Designing a nanobody against an anti-sigma factor antagonist

The target, an anti-sigma factor antagonist: MSQGPRRLLRLETVDGVTVVSFVDTKIVTEEQIQEVGEQLYSLVEDEGHKSLLLNFGNVQYLSSAALGKLINLKKKVAAVKGKLKLCCIHPDLLEVFRITRLDQVFEIYPEEQTALDKF

The starting nanobody, numbered sequentially along its chain: QVQLVESGGGSVQAGGSLRLSCVASGDTSGIFAMGWFRQAPGKEREGVAALLLIADETYYADSVKGRFTVSLDNAKNTVYLQMNSLKPEDTALYYCAAVVFLTAKLLEVELYNYWGQGTQVTVSA

Predicted complex (target, then binder):
Amino acid sequence: MSQGPRRLLRLETVDGVTVVSFVDTKIVTEEQIQEVGEQLYSLVEDEGHKSLLLNFGNVQYLSSAALGKLINLKKKVAAVKGKLKLCCIHPDLLEVFRITRLDQVFEIYPEEQTALDKF
Amino acid sequence: QVQLVESGGGSVQAGGSLRLSCVASGDTSGIFAMGWFRQAPGKEREGVAALLLIADETYYADSVKGRFTVSLDNAKNTVYLQMNSLKPEDTALYYCAAVVFLTAKLLEVELYNYWGQGTQVTVSA
């Protein structure tokens, strides 16, 4: 029997906000993207977290499929009247958000504490 | 797996035009961008033009701006490179390539995951 999914997220609670960091520096395979998406969705749907801060500080490469997962996560958080913010996105990846106009869809902060201050 | 097949190469006199085509097949849903690259004899492969599939944005090397145009036919999974005002310096083997992860460095050879076999373009003086 195979083991269950590996833990791909690190979690910390700061003043009622769930701060999510990513274990892997490269999130590029279809399996990784599916598992990360499922673990993120479970935080909202199964575990009841409503205030999420995703810290991308450890993420150097991200599959384009992750954009769909993030948009879907935003919808799930909105459905429970929660808040979703992103932070610490590396410059090349942040430029992708700018050229795709996803910086207009997500609230993105350069630093974790700055984002926390706005919850 | 993504397969890329180029066509449309050939020989032309300076000042002429050619249109290259690249048909993508296989699992194309994960493609973030497609690009055209070229390699002249004895030189390194270099970026020529690229197109972001989800944002309809195009990028060009300085040496081809105003002369080359990259475009997409989404219905045919085909990317085109229209090459006008061709110069002998444009002589090269032209490659189509695709990248499946997020990057803004769309003319960087080493970041592309999938490659075609190449189509030769020869421009005589």
């Amino acid at each position: 029997m195979s083991q269950g999914p590996r833990r791909l997220l690190r979690l910390e609670t700061v003043d009622g906000v769930t701060v999510v960091s990513f274990v892997d520096t490269k999130i590029v395979t279809e399996e990784q993207i599916q598992e990360v998406g499922e673990q993120l969705y479970s935080l909202v749907e199964d575990e009841g977290h409503k205030s999420l801060l995703l810290n991308f500080g450890n993420v150097q490469y991200l599959s384009s499929a992750a954009l769909g997962k993030l948009i879907n996560l935003k919808k799930k958080v909105a459905a429970v009247k929660g808040k979703l913010k992103l932070c610490c996105i590396h410059p090349d990846l942040l430029e992708v958000f700018r050229i795709t106009r996803l910086d207009q869809v997500f609230e993105i902060y350069p630093e974790e504490q700055t984002a926390l201050d706005k919850f | 797996q993504v397969q890329l097949v180029e066509s449309g190469g050939g020989s032309v006199q300076a000042g002429g035009s050619l249109r290259l085509s690249c048909v993508a097949s296989g699992d194309t849903s994960g493609i973030f961008a497609m690009g055209w690259f070229r390699q002249a004899p004895g030189k390194e492969r270099e970026g020529v033009a690229a197109l972001l599939l989800i944002a309809d944005e195009t990028y060009y090397a300085d040496s081809v701006k105003g002369r080359f145009t990259v475009s997409l036919d989404n219905a045919k999974n085909t990317v085109y490179l229209q090459m006008n005002s061709l110069k002998p310096e444009d002589t090269a083997l032209y490659y189509c390539a695709a990248v499946v992860f997020l990057t803004a460095k769309l003319l960087e050879v080493e970041l592309y995951n999938y490659w075609g076999q190449g189509t030769q373009v020869t421009v005589s003086a």

Nothing here was measured; every structure and outcome is a computed prediction.

Does Ile54Met/Ala104Pro compromise the nanobody's recognition of the target? No, predicted recognition improves, and this design becomes the baseline. In CDR2, residue 54 trades the target's Thr100 for its Leu67. In CDR3, Ala104 lay against target Glu95 and made a backbone hydrogen bond to Asp92; proline loses that bond but rests against Asp92, Glu95 and Val96. Target Asp92 also loses its hydrogen bond with binder Thr103 and gains a salt bridge with binder Lys105. Proline may steady the loop, but either mutation could account for the gain.

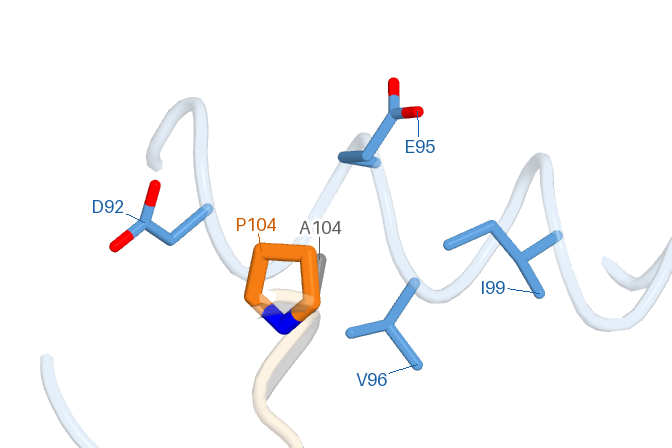
Ala104Pro beside target Asp92, Glu95 and Val96, with the old side chain gray, the new one orange and target residues blue. Only one of the repeated predictions is pictured each time, with dashes for its possible hydrogen bonds; a bond that most other predictions lack is treated as absent in the text.

After Asp27Ser/Phe32Lys/Phe101Tyr, does the binder bind more or less avidly? Far less avidly, the prediction suggests, and the model cannot place it reliably. In CDR1, Asp27 sat near the like charge of target Glu30, while Phe32 covered target Ser64 and Val96. In CDR3, Phe101 leaned on target Tyr61. A charged lysine against valine is a plausible culprit, though this trial cannot separate the mutations.

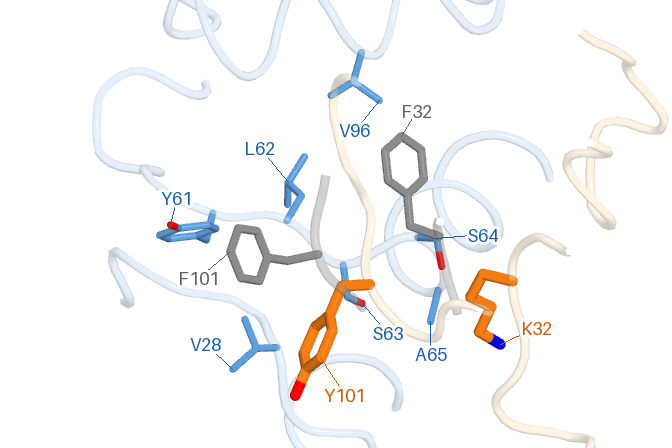
Phe101Tyr and Phe32Lys, with target Tyr61, Ser64 and Val96.

How would you characterise the impact of Glu57Ser/Phe101Gly/Leu102Ala on the bound state? The modelled complex is greatly destabilised. Residue 57 in CDR2 only grazes target Ile99 either way, and Gly101 merely brushes the Tyr61 that phenylalanine lay against. Binder Leu102 nestled among target Leu62, Ser63, Ser64, Leu67, Leu93 and Val96. Alanine keeps the backbone hydrogen bond to Leu62, but its side chain reaches only Val96. Binder Phe32 picks up target Thr100, apparently small compensation.

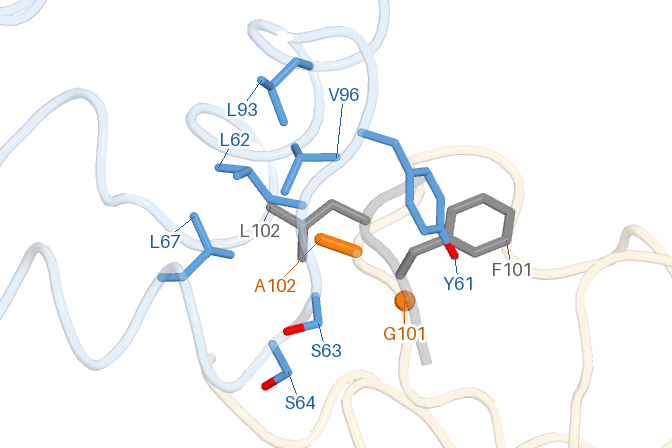
Leu102Ala and Phe101Gly, with target Tyr61, Leu62, Leu67, Leu93 and Val96.

Is Leu102Ala alone positive, negative or null for predicted affinity? Strongly negative, most likely. Again the backbone bond to target Leu62 survives while the side chain retreats to Val96, and binder Pro104 loses its own contact with Val96. A new salt bridge from binder Glu57 to target Arg101 does not rescue the design. We can infer that filling this largely hydrophobic pocket matters greatly.

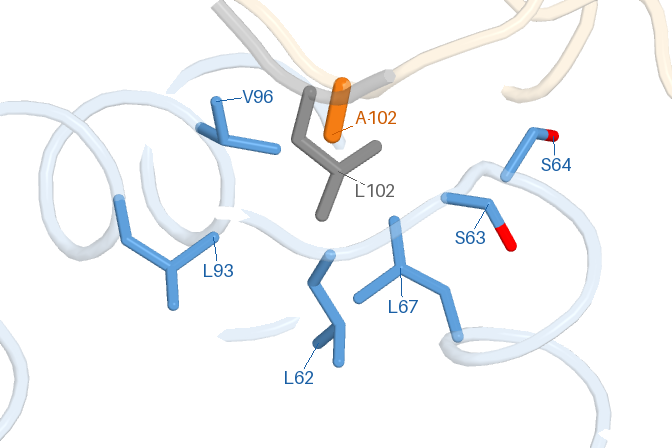
Leu102Ala among target Leu62, Leu67, Leu93 and Val96.

Does Ala55Leu/Phe101Lys compromise binding relative to the baseline? Yes, predicted binding suffers badly, and no dependable complex emerges. Ala55 in CDR2 touched target Thr100, and Phe101 touched target Tyr61. Leucine may be too bulky for the first spot, or lysine too polar for the second.

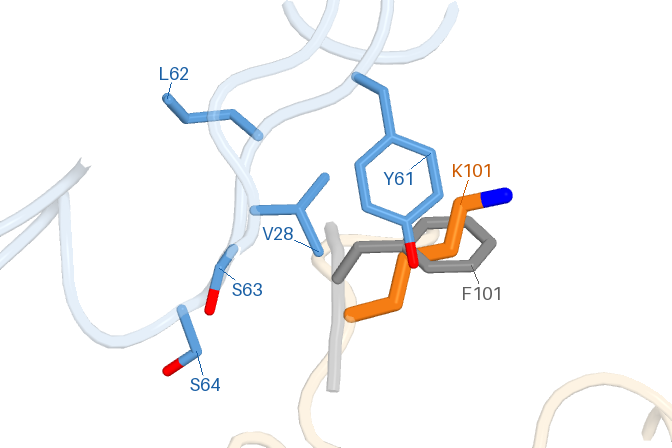
Phe101Lys near target Val28 and Tyr61.

Does Asp27Thr/Phe32Val/Lys105Leu impair recognition? Yes, predicted recognition is severely impaired, with no trustworthy binding position. Threonine removes the like charge near target Glu30, but valine offers less surface to target Ser64 and Val96, and leucine cannot form the salt bridge with target Asp92. Either loss could be responsible.

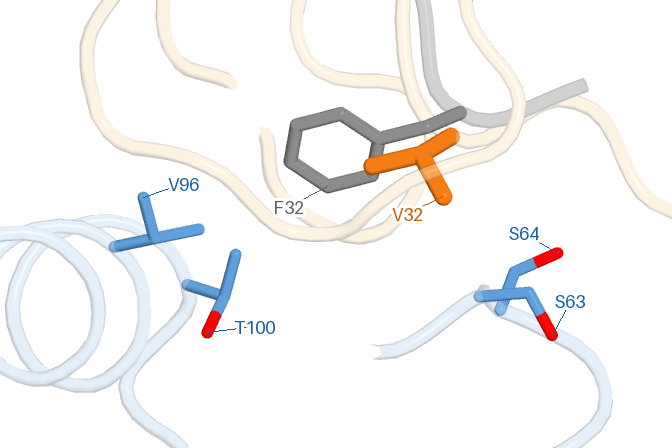
Phe32Val beside target Ser64, Val96 and Thr100.

After Leu102Ala/Leu106Val, is binding more or less avid? Less avid, the model suggests. Alanine again keeps the backbone bond to target Leu62 and, of the pocket, touches only Val96. Binder Pro104 loses Val96, while binder Phe32 and Glu57 gain target Thr100 and Arg101 respectively. The drop is milder than with Leu102Ala alone, but residue 106 in CDR3 has no lasting target contact in either form, so the reason is unclear.

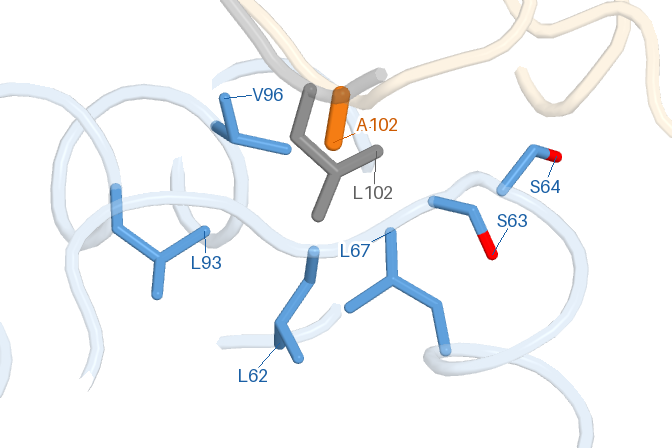
Leu102Ala, with target Leu62, Ser64, Leu67, Leu93 and Val96.

What does Leu102Asp/Pro104Gly/Lys105Arg do to the bound state? It is predicted to be greatly destabilised, and the binder finds no convincing position. Aspartate would bury a charge in the target's greasy pocket, and glycine removes the ring that met target Asp92, Glu95 and Val96. Arginine preserves the charge that paired with Asp92, making it the least likely suspect.

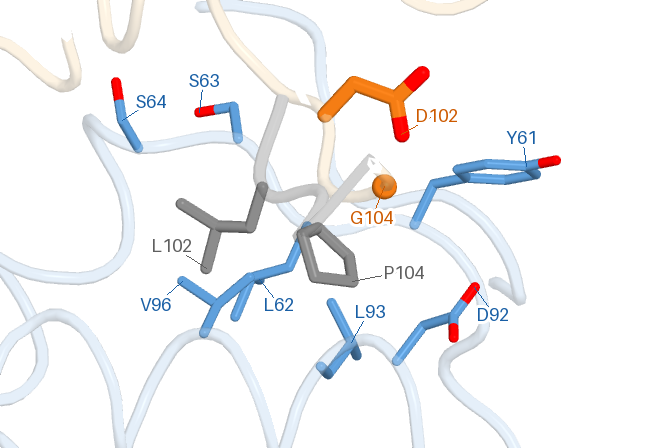
Leu102Asp and Pro104Gly, laid onto the earlier design's pose, with target Leu62, Asp92, Leu93 and Val96.

How would you rate Pro104His/Lys105Asp for affinity: positive, negative or null? Very negative, by prediction. Histidine hydrogen-bonds to target Asp92 and still meets Glu95, but gives up Val96. Asp105 loses the salt bridge and makes no steady contact, as might be expected of an acid facing an acidic patch. Binder Phe101 also slips off target Tyr61, although Phe32 gains target Thr100.

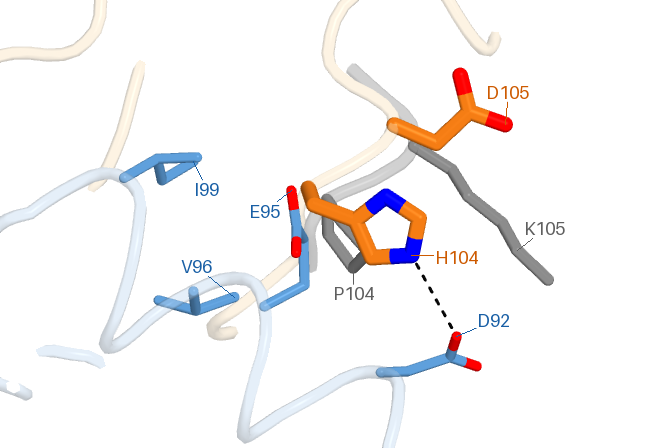
Pro104His and Lys105Asp beside target Asp92, Glu95 and Val96.

Does Phe32Ser/Leu102Val weaken binding relative to the baseline? Yes, predicted binding is weaker. Ser32 hydrogen-bonds to target Ser64 but loses Val96. Val102 retains the backbone bond to target Leu62 and touches Ser64, Leu67 and Val96, yet its shorter side chain no longer lies against Leu62, Ser63 or Leu93. Binder Met54 and Glu57 gain target Ser64 and Ile99 respectively. The new contacts seem not to repay the lost hydrophobic surface.

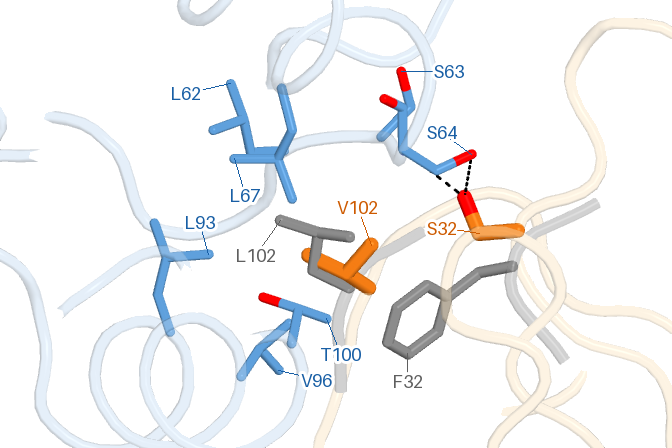
Leu102Val and Phe32Ser, with target Leu62, Ser64, Leu93 and Val96.

Does Phe101Ile compromise recognition? No, recognition is predicted to improve, and this becomes the baseline. Isoleucine keeps the contact with target Tyr61 and adds target Val28. Because the mutation comes alone, it earns the credit: a branched aliphatic side chain apparently fits this spot better than a flat ring.

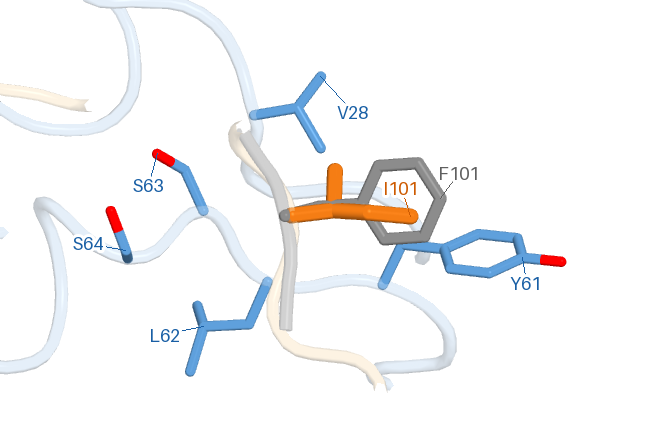
Phe101Ile beside target Val28 and Tyr61.

After Asp27Lys/Tyr59Ser/Thr103Ser, does the binder bind more or less avidly? Apparently neither; predicted binding is about unchanged, and the baseline stays. Lys27 turns the like-charge encounter with target Glu30 into a salt bridge. Residue 59 in CDR2 loses a faint touch on target Ile99, and residue 103 still skims target Val96. Perhaps the bridge is too exposed to water to be worth much, or the other mutations offset it.

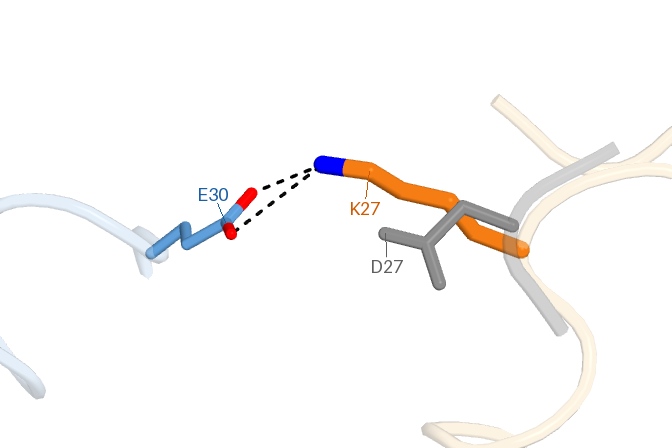
Asp27Lys beside target Glu30.

How does Ile101Val/Leu102Asn affect the bound state? It is heavily destabilised in the model, which settles on no reliable arrangement. Valine shortens the side chain that met target Val28 and Tyr61. Asparagine is close to leucine in size but brings a polar amide to the pocket lined by target Leu62, Leu67 and Leu93, probably the greater problem.

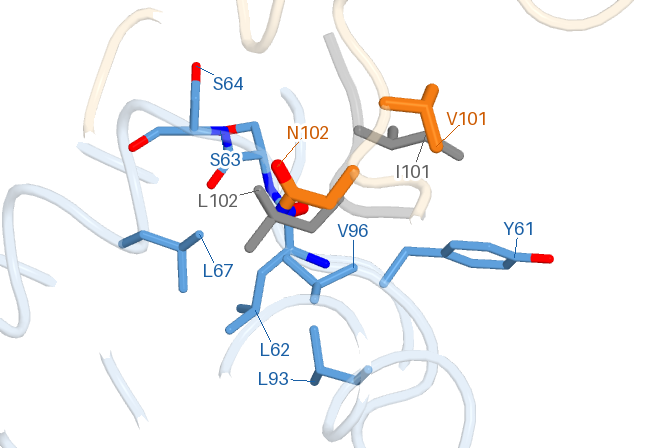
Leu102Asn and Ile101Val, with target Tyr61, Leu62, Leu67 and Leu93.

Is Phe32Trp/Leu53Lys/Leu106Val positive, negative or null for predicted affinity? Positive, most likely, and all three mutations enter the baseline. Phe32 had come to touch target Ser64, Val96 and Thr100; tryptophan keeps Val96 and Thr100, while binder Pro104 loses Val96. Neither residue 53 in CDR2 nor residue 106 holds a target contact before or after. The larger ring may cover its patch better, but the contacts do not explain the gain.

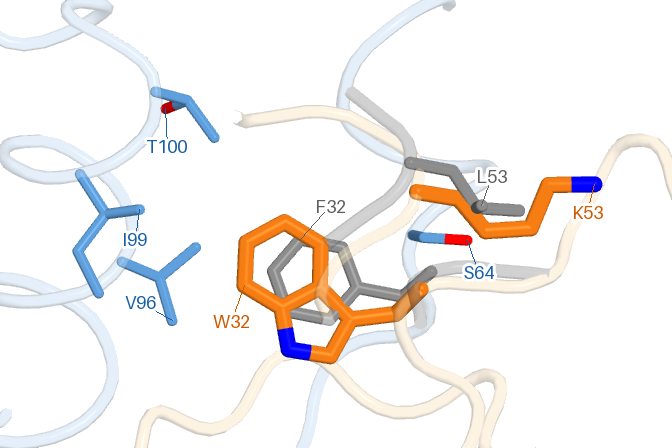
Phe32Trp and Leu53Lys, with target Ser64, Val96, Ile99 and Thr100.

Does Leu52Ile compromise binding relative to the baseline? No, predicted binding roughly matches it, and the mutation is not kept. This CDR2 residue goes from grazing target Ile99 to resting against it, while binder Met54 gains target Thr100 and binder Ala55 gains Ile99. More contact need not mean a better design.

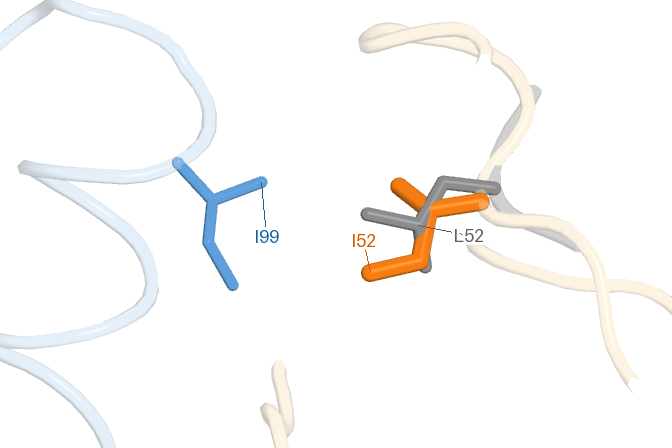
Leu52Ile beside target Ile99.

Does Pro104Asp impair recognition? Yes, predicted recognition falls sharply. Proline sat against target Asp92 and Glu95; aspartate keeps only Glu95, placing negative charge beside negative charge. Binder Met54 loses target Leu67, though Trp32 gains target Ser64. Repulsion and the loss of proline's rigidity are both plausible causes.

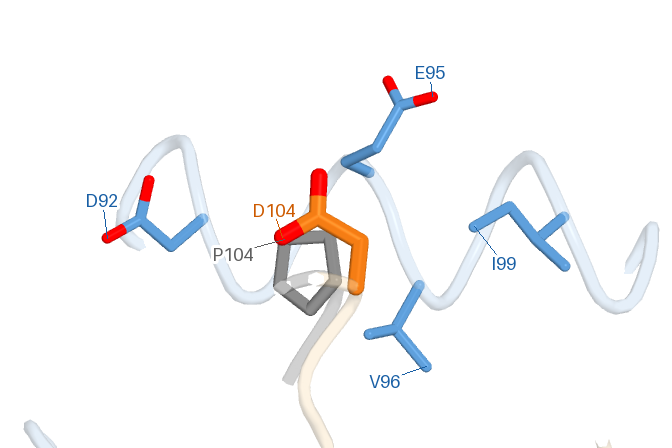
Pro104Asp near target Asp92 and Glu95.

After Leu102Ile/Thr103His, is binding more or less avid? Less avid, according to the prediction. Isoleucine keeps the backbone bond and the pocket contacts except target Ser63. Residue 103, which only skimmed target Val96, now hydrogen-bonds to Asp92, but binder Lys105 loses its salt bridge there. Binder Gly30 also loses its backbone hydrogen bond to target Ser64, and binder Leu111 leaves target Tyr61. Either mutation may have shifted the fit.

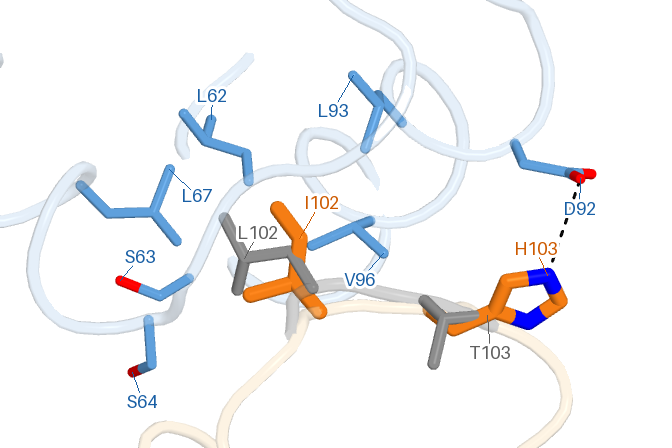
Leu102Ile and Thr103His, with target Leu62, Ser63, Asp92 and Val96.

The best design carries Phe32Trp/Leu53Lys/Ile54Met/Phe101Ile/Ala104Pro/Leu106Val. It is predicted to bind far better than the start, with a confidently modelled interface.

Its sequence: QVQLVESGGGSVQAGGSLRLSCVASGDTSGIWAMGWFRQAPGKEREGVAALLKMADETYYADSVKGRFTVSLDNAKNTVYLQMNSLKPEDTALYYCAAVVILTPKVLEVELYNYWGQGTQVTVSA

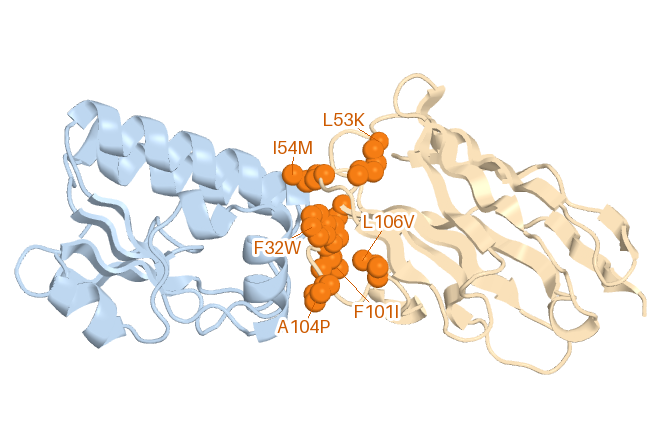
The final complex, with the target pale blue, the binder pale orange and side chains that differ from the start as orange spheres.

What does this target want from a binder? Above all, the predictions favor leucine at 102, filling the pocket formed by target Leu62, Leu67, Leu93 and Val96. Every design that replaced it fared worse, though only alanine was tried alone. Around it, binder Val100 and Leu102 pair their backbones with target Ser64 and Leu62, and binder Gly30 also bonds to Ser64.

The predictions also favor isoleucine at 101 against target Val28 and Tyr61, and proline at 104 with lysine at 105 facing the target's acidic Asp92 and Glu95. With less certainty, since these arrived alongside other mutations, they favor a large aromatic at 32 over target Val96 and Thr100, and methionine at 54 against target Leu67.

They argue against small or polar residues at 102, acids near target Asp92 and Glu95, and giving up hydrophobic contact for an extra hydrogen bond or salt bridge.